# Nanobody variants against PTS sugar transporter subunit IIBC

The target is PTS sugar transporter subunit IIBC from Eubacteriales.

Target sequence: MNNIVVICEDINCGNKLQESAKEFNYNIEFEIQNEDTIINEISEKDIKDASAVLFVINKGIEEVNEIERFIDVEYYEVEPCIALENPKQVISEIIADLN

Starting nanobody, numbered sequentially along the chain: QVQLVESGGGLVQAGGSLRLSCAASGRTDNISEMGWYRQAPGKQRELVAAIFSDGTTVYGDFVKGRFTISRGNAKNTVYLQMNSLSVEDTAVYYCAARVRTVSPSGRVVSFKEDYWGQGTQVTVSS

Folding the sequences together gives this model.
Amino acid sequence: MNNIVVICEDINCGNKLQESAKEFNYNIEFEIQNEDTIINEISEKDIKDASAVLFVINKGIEEVNEIERFIDVEYYEVEPCIALENPKQVISEIIADLN
Amino acid sequence: QVQLVESGGGLVQAGGSLRLSCAASGRTDNISEMGWYRQAPGKQRELVAAIFSDGTTVYGDFVKGRFTISRGNAKNTVYLQMNSLSVEDTAVYYCAARVRTVSPSGRVVSFKEDYWGQGTQVTVSS
Repeated sequence: MNNIVVICEDINCGNKLQESAKEFNYNIEFEIQNEDTIINEISEKDIKDASAVLFVINKGIEEVNEIERFIDVEYYEVEPCIALENPKQVISEIIADLN
Repeated sequence: QVQLVESGGGLVQAGGSLRLSCAASGRTDNISEMGWYRQAPGKQRELVAAIFSDGTTVYGDFVKGRFTISRGNAKNTVYLQMNSLSVEDTAVYYCAARVRTVSPSGRVVSFKEDYWGQGTQVTVSS
């Protein structure tokens, strides 16, 4: 299963990445973190089963809520503005790095 | 490209203390975090402690304030101070470092290059 898990600060980033990933036959499941709030929290099992984990955040990963889910997981980071401007390029670069 | 050398393991009586050290060498300028993991016979490897480049620390639940991770003045060395040790702490302790890599375009940063030390045995006698 070609799944990418996304942790983002803004639903628009999640939606744009999800739309772009369809072109590459990848599914995106994303959660939104705003300060102390987590929306659509993704389980540790789904995180570990994903082909890639991507953070779309302006802060450092050490400030992500419930960071323990990700300590043993390989991941990628991209700035939100870059993901909004070039979502297809972001996804293609991650997929290329995976292969 | 990164080599990690652990030291400080050994045999200690229950209730005692040990201090583990891990020195990183090689291409260390992109290390995003360093940490300690342990594996006891018949168990899965588990996080003990991690320290990020900004000094933020994360601990495994079983630590309960007994262990402290710190960074040395040279910044390429991390320590694990282990106090109030019990027989359940007997394990091989591994140092690990995660390296960040920026894509050629500069758009994406990957955190998938992990380096591991050889491990150092900690044995707690009753």

All structures and binding outcomes here are computed predictions, not measurements.

## 1. Mutant S110G

As a result of S110G, predicted affinity decreases. Ser110 in the binder's CDR3 rests against target Tyr76, whereas glycine only grazes Tyr75 and Tyr76. Binder Arg107 also loses its salt bridge to target Glu93, suggesting that added flexibility unsettles the loop. The starting design remains the template, which is replaced only when a mutant outranks it.

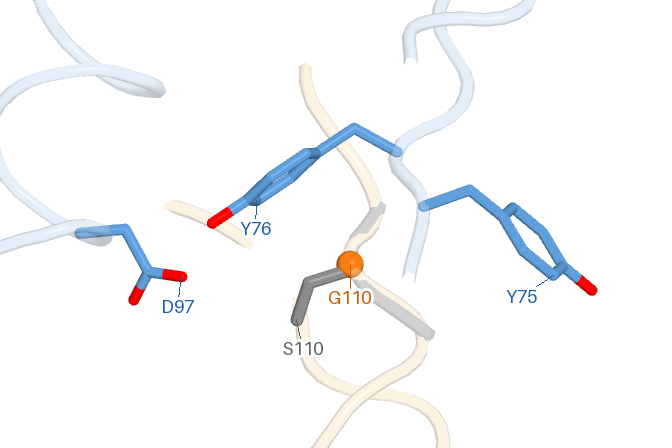
S110G, with the old side chain in gray, the new residue in orange, and target Tyr75, Tyr76 and Asp97 in blue. Each close-up shows one of several predicted models, with close polar atoms joined by dashes; only those that persist from model to model count as bonds in the text.

## 2. Mutant F111G

Against the template, F111G roughly ties on predicted affinity. Glycine gives up this CDR3 ring's packing against target Tyr75 and Glu77 but keeps the main-chain hydrogen bond to Tyr75. A new salt bridge from binder Arg100 to target Glu77 may compensate. The template keeps Phe111.

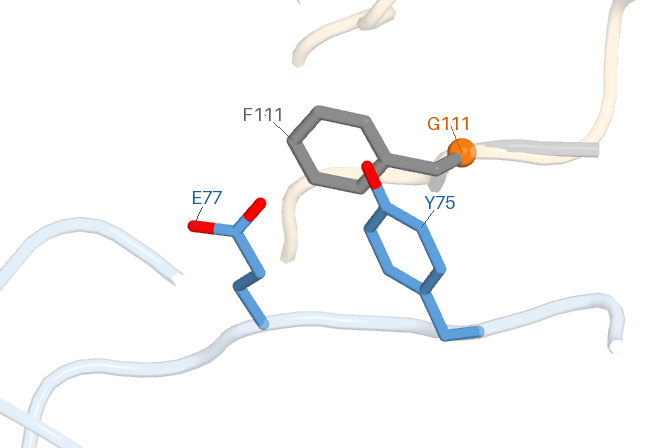
F111G beside target Tyr75 and Glu77.

## 3. Mutant F111P

The F111P mutant's predicted affinity falls sharply. No reliable bound structure emerges, so its contacts cannot be read. Proline lacks an amide hydrogen and restricts the backbone, which probably prevents the pairing with target Tyr75 that phenylalanine and glycine both allow.

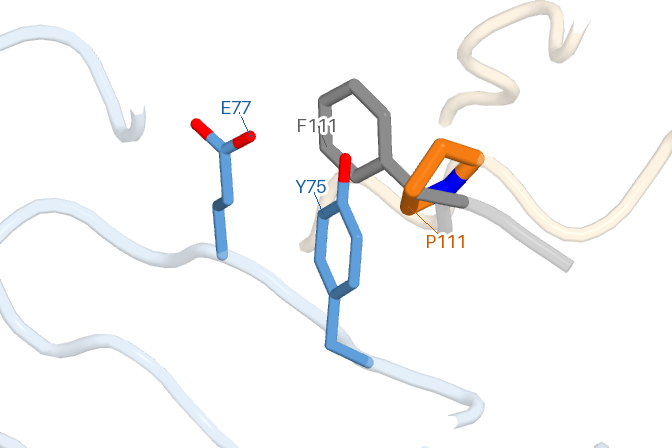
F111P with target Tyr75 and Glu77.

## 4. Mutant D54N

Set against the template, D54N shows superior predicted binding. Asp54 in CDR2 places a negative charge close to target Glu62. Asparagine keeps the packing without the charge, so relief of repulsion is the likely benefit. Binder Val58 also gains contact with target Ile71. D54N joins the template.

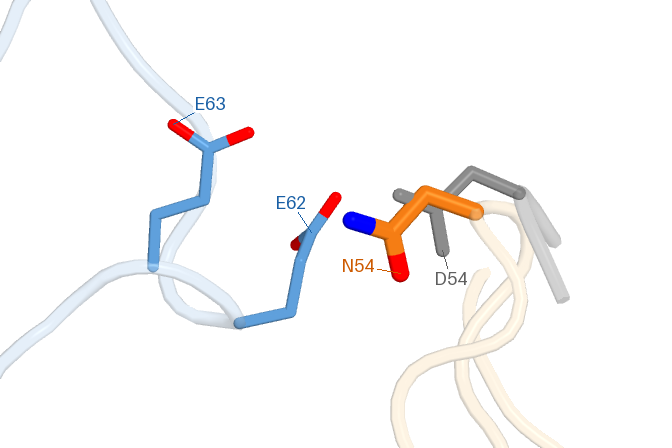
D54N near target Glu62 and Glu63.

## 5. Mutant F52H

When F52H is modeled, the complex is destabilized. Phe52 in CDR2 lies against target Ile61, Glu62, Ile67 and Ile71, a largely hydrophobic patch. The smaller, more polar histidine makes only glancing contact and seems a poor match for it. Binder Arg107 also loses its salt bridge to target Glu93.

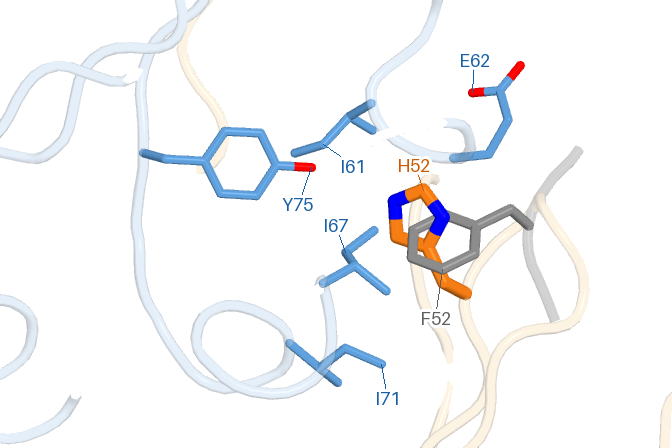
F52H among target Ile61, Glu62, Ile67 and Ile71.

## 6. Mutant S105K

With S105K, predicted affinity decreases. Ser105 in CDR3 hydrogen-bonds to target Glu93, while lysine merely leans against it and forms no salt bridge. Binder Val108 loses its contact with that glutamate too. A short, well-placed hydroxyl appears more useful here than an opposite charge on a long side chain.

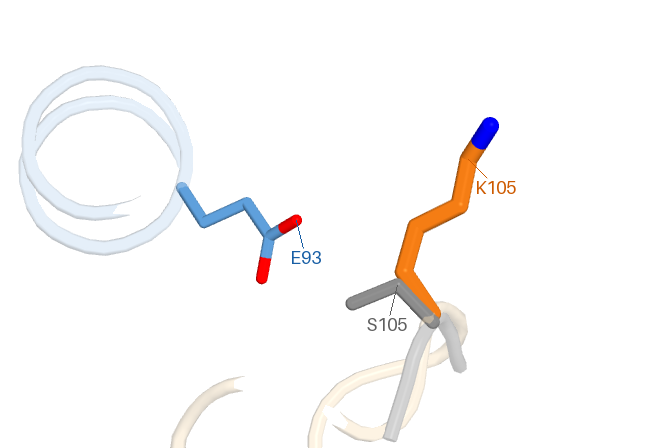
S105K beside target Glu93.

## 7. Mutant D114R

Against the template, D114R wins on predicted affinity. Asp114 in CDR3 has no lasting contact with the target, but arginine reaches far enough to hydrogen-bond to the backbone of target Ile71. Its charge probably also suits the adjoining target loop, which carries Asp72 and Glu74. The template now holds D54N/D114R.

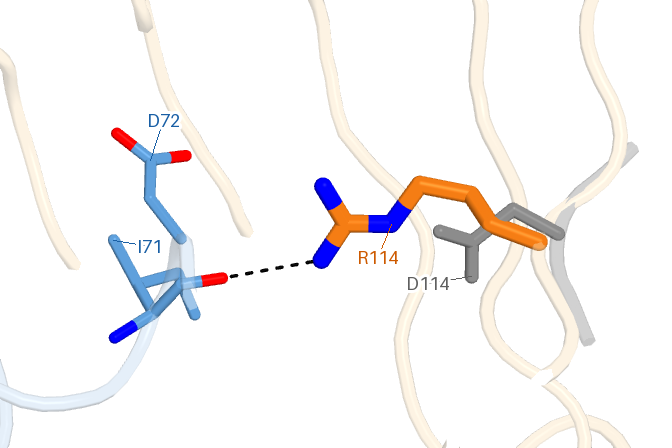
D114R with target Ile71 and Asp72.

## 8. Mutant F52N

The F52N mutant's predicted affinity drops steeply. Asparagine abandons the target isoleucines that binder Phe52 covers and only brushes target Glu62. Binder Lys112 and Arg114 find new polar contacts, but binder Arg98 and Arg114 both lose their hydrogen bonds to the target's Ile71 backbone. The ring may therefore help seat neighboring parts of the interface.

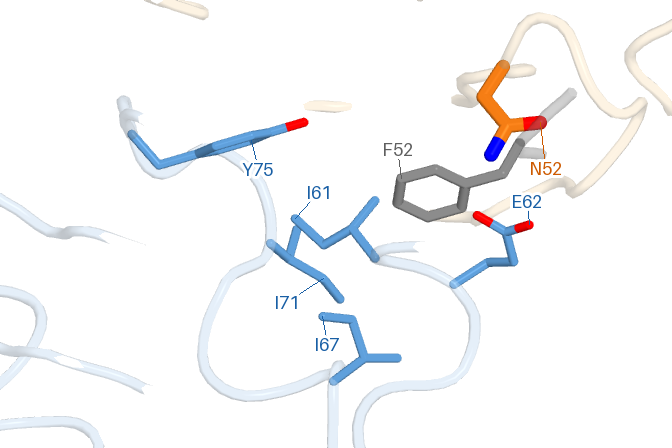
F52N among target Ile61, Glu62, Ile67 and Ile71.

## 9. Mutant T56N/S103R/R107Y/F111L

Compared with the template, T56N/S103R/R107Y/F111L has inferior predicted binding. Binder Asn56 and Leu111 preserve hydrogen bonds to the target backbone at Glu62 and Tyr75, and binder Arg103 adds a salt bridge to target Asp97. Binder Tyr107 keeps contact with target Ile82 but gives up Gln89 and the Glu93 salt bridge. That loss is a plausible cost, though no mutation is isolated.

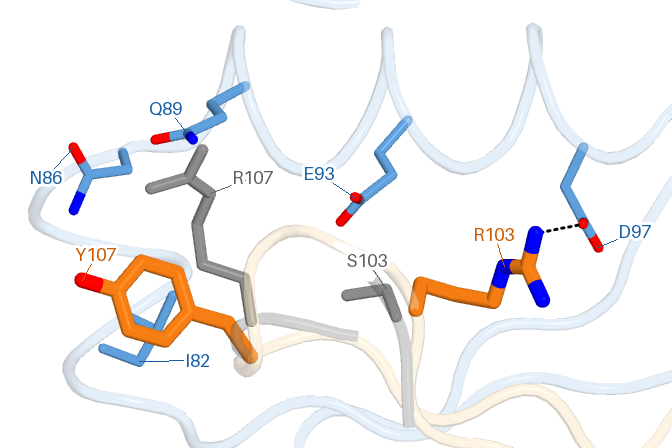
R107Y and S103R with target Ile82, Gln89, Glu93 and Asp97.

## 10. Mutant R114E

Modeling R114E gives a less stable complex. Glutamate makes no persistent contact, and the hydrogen bonds from binder positions 114 and 98 to the target's Ile71 backbone disappear. Both acidic residues rank below arginine here, consistent with a preference for positive charge near target Asp72.

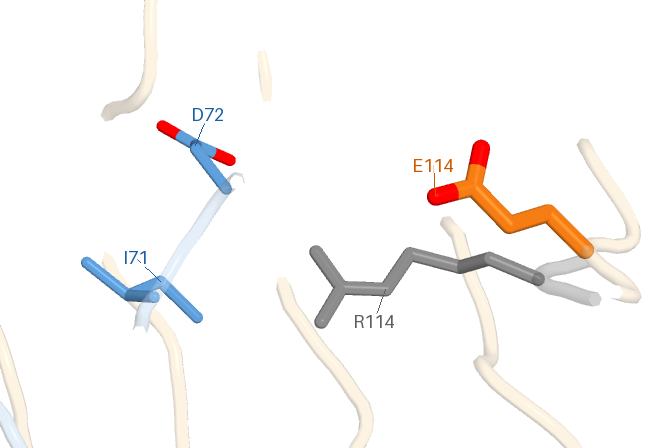
R114E with target Ile71 and Asp72.

## 11. Mutant R98K/R107Y/V108I/K112R

As a result of R98K/R107Y/V108I/K112R, computed affinity decreases. Within CDR3, Lys98 reproduces arginine's contacts, Ile108 adds target Ile94, and Arg112 adds a salt bridge to target Glu74. However, binder Tyr107 cannot form the salt bridge to target Glu93, and framework Tyr37 loses its hydrogen bond to target Asp72. These losses may outweigh the gains, but the blame cannot be assigned to one mutation.

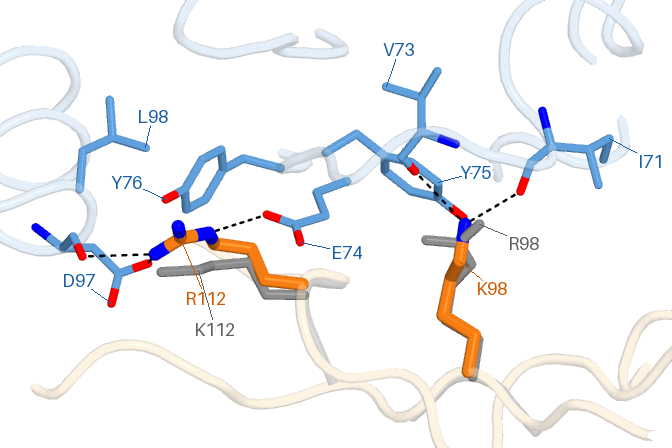
K112R and R98K with target Ile71, Val73, Glu74, Tyr75 and Asp97.

## 12. Mutant F52R

Against the template, F52R loses heavily on predicted affinity. Arginine forms a salt bridge with target Glu62 but loses the ring's contacts with Ile61, Ile67 and Ile71. Taken with histidine and asparagine, this suggests that position 52 needs hydrophobic coverage more than charge pairing.

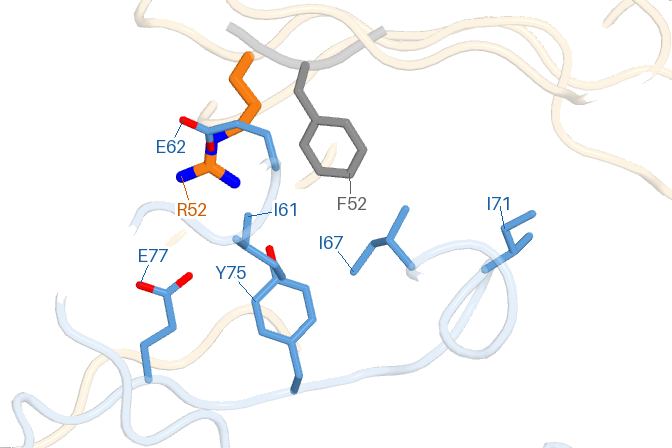
F52R among target Ile61, Glu62, Ile67 and Ile71.

## 13. Mutant N54D/R107Y/F111Y/R114D

The predicted affinity of N54D/R107Y/F111Y/R114D is lower than the template's. Binder Asp54 again sits near the like charge of target Glu62, and binder Asp114 loses the bond to target Ile71. In CDR3, Tyr107 forfeits the salt bridge to target Glu93, while Tyr111 gains a hydrogen bond to target Glu77. Reversing two favorable mutations could explain the result alone, so neither tyrosine can be judged separately.

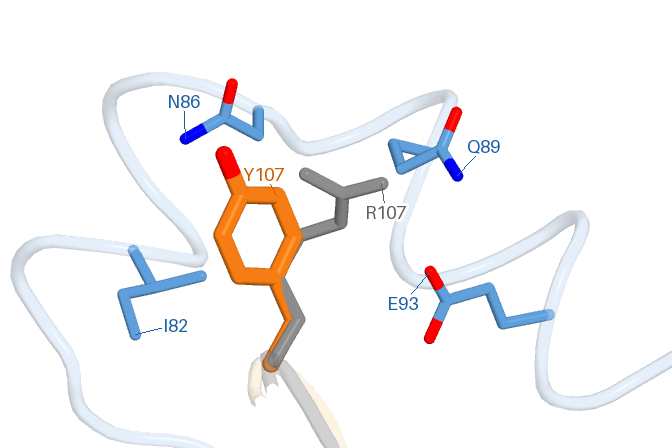
R107Y with target Ile82, Asn86, Gln89 and Glu93.

## 14. Mutant E33V/R98I/V108H/F111I

Set against the template, E33V/R98I/V108H/F111I shows far inferior predicted binding. The nanobody cannot be placed with confidence, leaving only the old contacts as a guide. Glu33 in CDR1 hardly meets the target. Binder Ile98 cannot supply arginine's side-chain hydrogen bonds, His108 brings polarity to a packing position, and Ile111 adds branching beside the backbone that pairs with target Tyr75. Any of these could contribute.

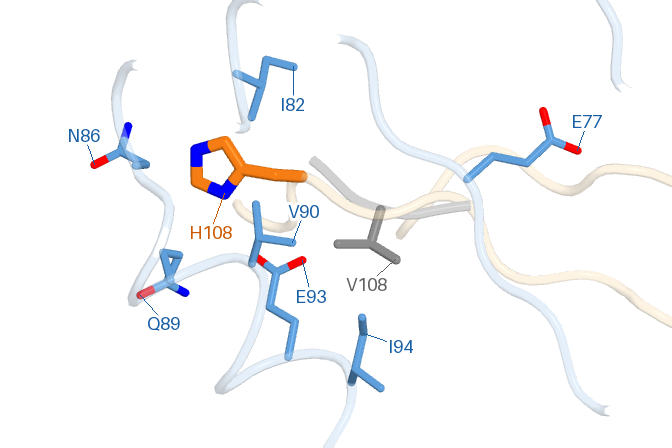
V108H with target Ile82, Val90, Glu93 and Ile94.

## 15. Mutant N54H/V58N/V109N/S110N

When N54H/V58N/V109N/S110N is modeled, the complex is strongly destabilized. In CDR3, Asn109 and Asn110 add hydrogen bonds to target Glu77 and Asp97. CDR2 loosens, however: His54 only skims target Glu62, Asn58 loses valine's packing against target Glu68, and Phe52 slips off target Ile67. The added polar bonds apparently cannot repay the lost packing, though individual effects are unresolved.

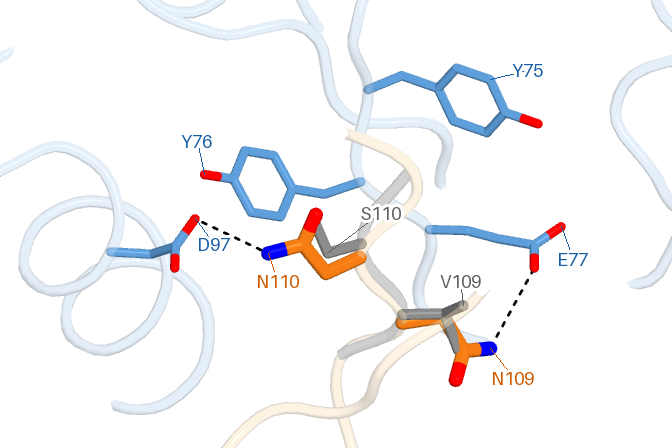
V109N and S110N with target Tyr75, Tyr76, Glu77 and Asp97.

## 16. Mutant S32Y/N54S/R98K/K112R

As a result of S32Y/N54S/R98K/K112R, predicted affinity increases. Tyr32 in CDR1 and Ser54 in CDR2 both hydrogen-bond to target Glu62, where previously position 32 had no stable contact and position 54 only packed. Binder Lys98 retains the bonds to the target's Ile71 and Val73 backbone. Binder Arg112 keeps its salt bridge to target Asp97, adds one to Glu74 and touches Leu98, while framework Arg45 pairs with target Asp72.

R98K/K112R also appears in the lower-ranked mutant 11, so the new hydroxyl bonds are an attractive explanation, but the accompanying mutations differ and credit stays shared. All four mutations enter the template.

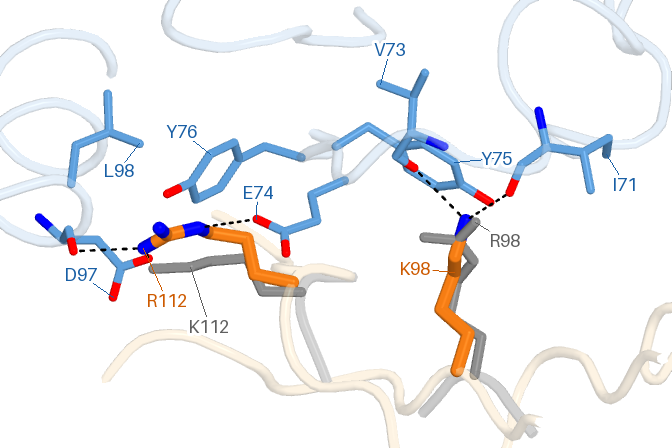
K112R and R98K with target Ile71, Val73, Glu74, Asp97 and Leu98.

## 17. Mutant F111V

Against the new template, F111V loses by a wide margin on predicted affinity. Valine keeps the backbone bond and packing with target Tyr75 but does not reach target Ile61, which binder Phe111 now touches. Framework Tyr37 and Arg45 also lose target Asp72. Glycine is tolerated in the starting design, so either the ring matters more in this template or valine's branched shape carries its own cost.

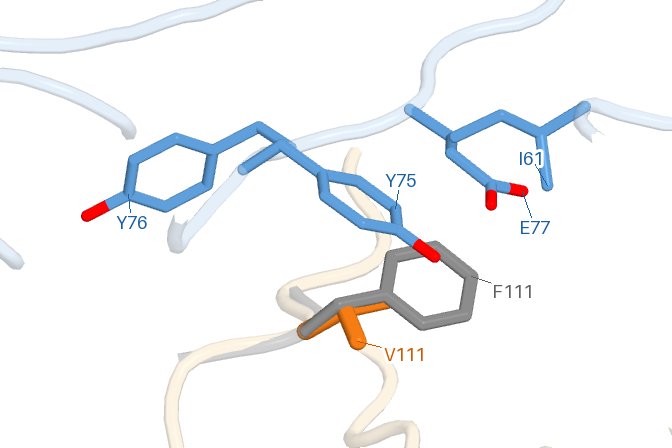
F111V with target Ile61, Tyr75, Tyr76 and Glu77.

## 18. Mutant V108H

The V108H mutant's predicted affinity is greatly reduced. Binder Val108 nestles between target strand residue Tyr76 and helix residues Val90 and Glu93. Histidine hydrogen-bonds to Glu93 but leaves Tyr76 and Val90 for target Ile82 and Gln89, and distant binder contacts to target Glu62 and Asp72 lapse. The site appears to prefer a compact nonpolar side chain.

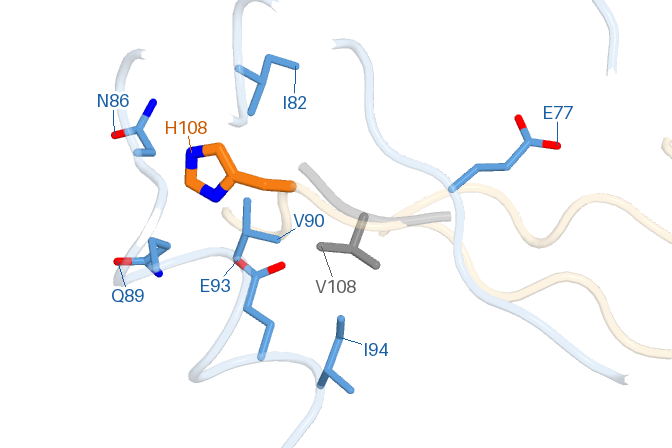
V108H with target Ile82, Gln89, Val90 and Glu93.

## 19. Mutant F111L

Compared with the template, F111L has much weaker predicted binding. Leucine keeps the ring's contacts with target Ile61 and Tyr75, holds the backbone bond, and adds Tyr76 and Glu77, so local contacts do not explain the drop. The cost may be indirect: binder Tyr32 and Ser54 lose their hydrogen bonds to target Glu62, although binder Ser53 gains one, and binder Arg45 parts from target Asp72.

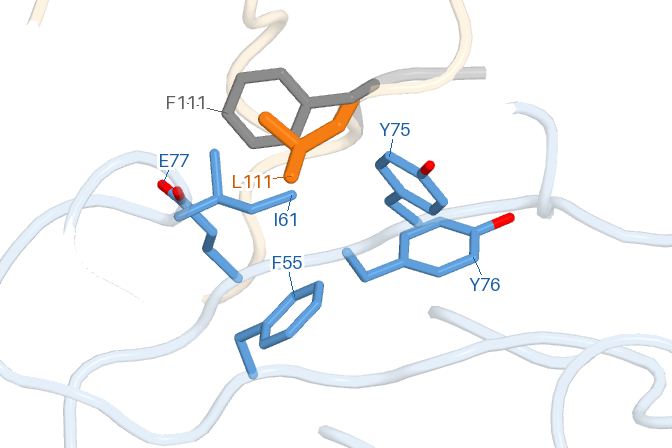
F111L with target Ile61, Tyr75, Tyr76 and Glu77.

## The final design and what the target wants

The best design is mutant 16, which differs from the start by S32Y/D54S/R98K/K112R/D114R. Its predicted binding is far better than the start's, and its interface is modeled with confidence.

Final sequence: QVQLVESGGGLVQAGGSLRLSCAASGRTDNIYEMGWYRQAPGKQRELVAAIFSSGTTVYGDFVKGRFTISRGNAKNTVYLQMNSLSVEDTAVYYCAAKVRTVSPSGRVVSFRERYWGQGTQVTVSS

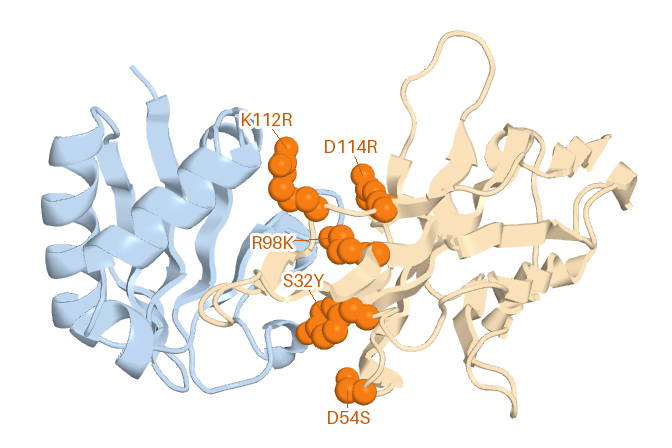
The final complex, with the target in pale blue, the binder in pale orange and side chains that differ from the start as orange spheres.

The predictions favor a CDR3 whose backbone at positions 109 and 111 pairs with the target strand at Glu77 and Tyr75, supported by nonpolar packing. Binder Phe52 covers target Ile71, and binder Val108 fits against target Tyr76 and Val90. Binder Phe111 is preferred to valine or leucine in the final setting, although glycine ties with it in the starting one.

Around this core, they favor hydrogen-bond donors and positive charges facing the target's acids. Binder Tyr32 and Ser54 meet target Glu62, and binder Ser103, Ser105 and Arg107 meet target Glu93. Binder Arg112 pairs with target Glu74 and Asp97, and binder Arg45 and Arg114 with target Asp72. A basic residue at binder position 98 bonds to the target's backbone. Of these positions, only 54, 105 and 114 are tested by single mutations.

On the binder, the predictions disfavor acids at 54 and 114, polar replacements at 52 and 108, lysine at 105, glycine at 110 and proline at 111. They favor new salt bridges and hydrogen bonds chiefly where the core packing and backbone pairing survive.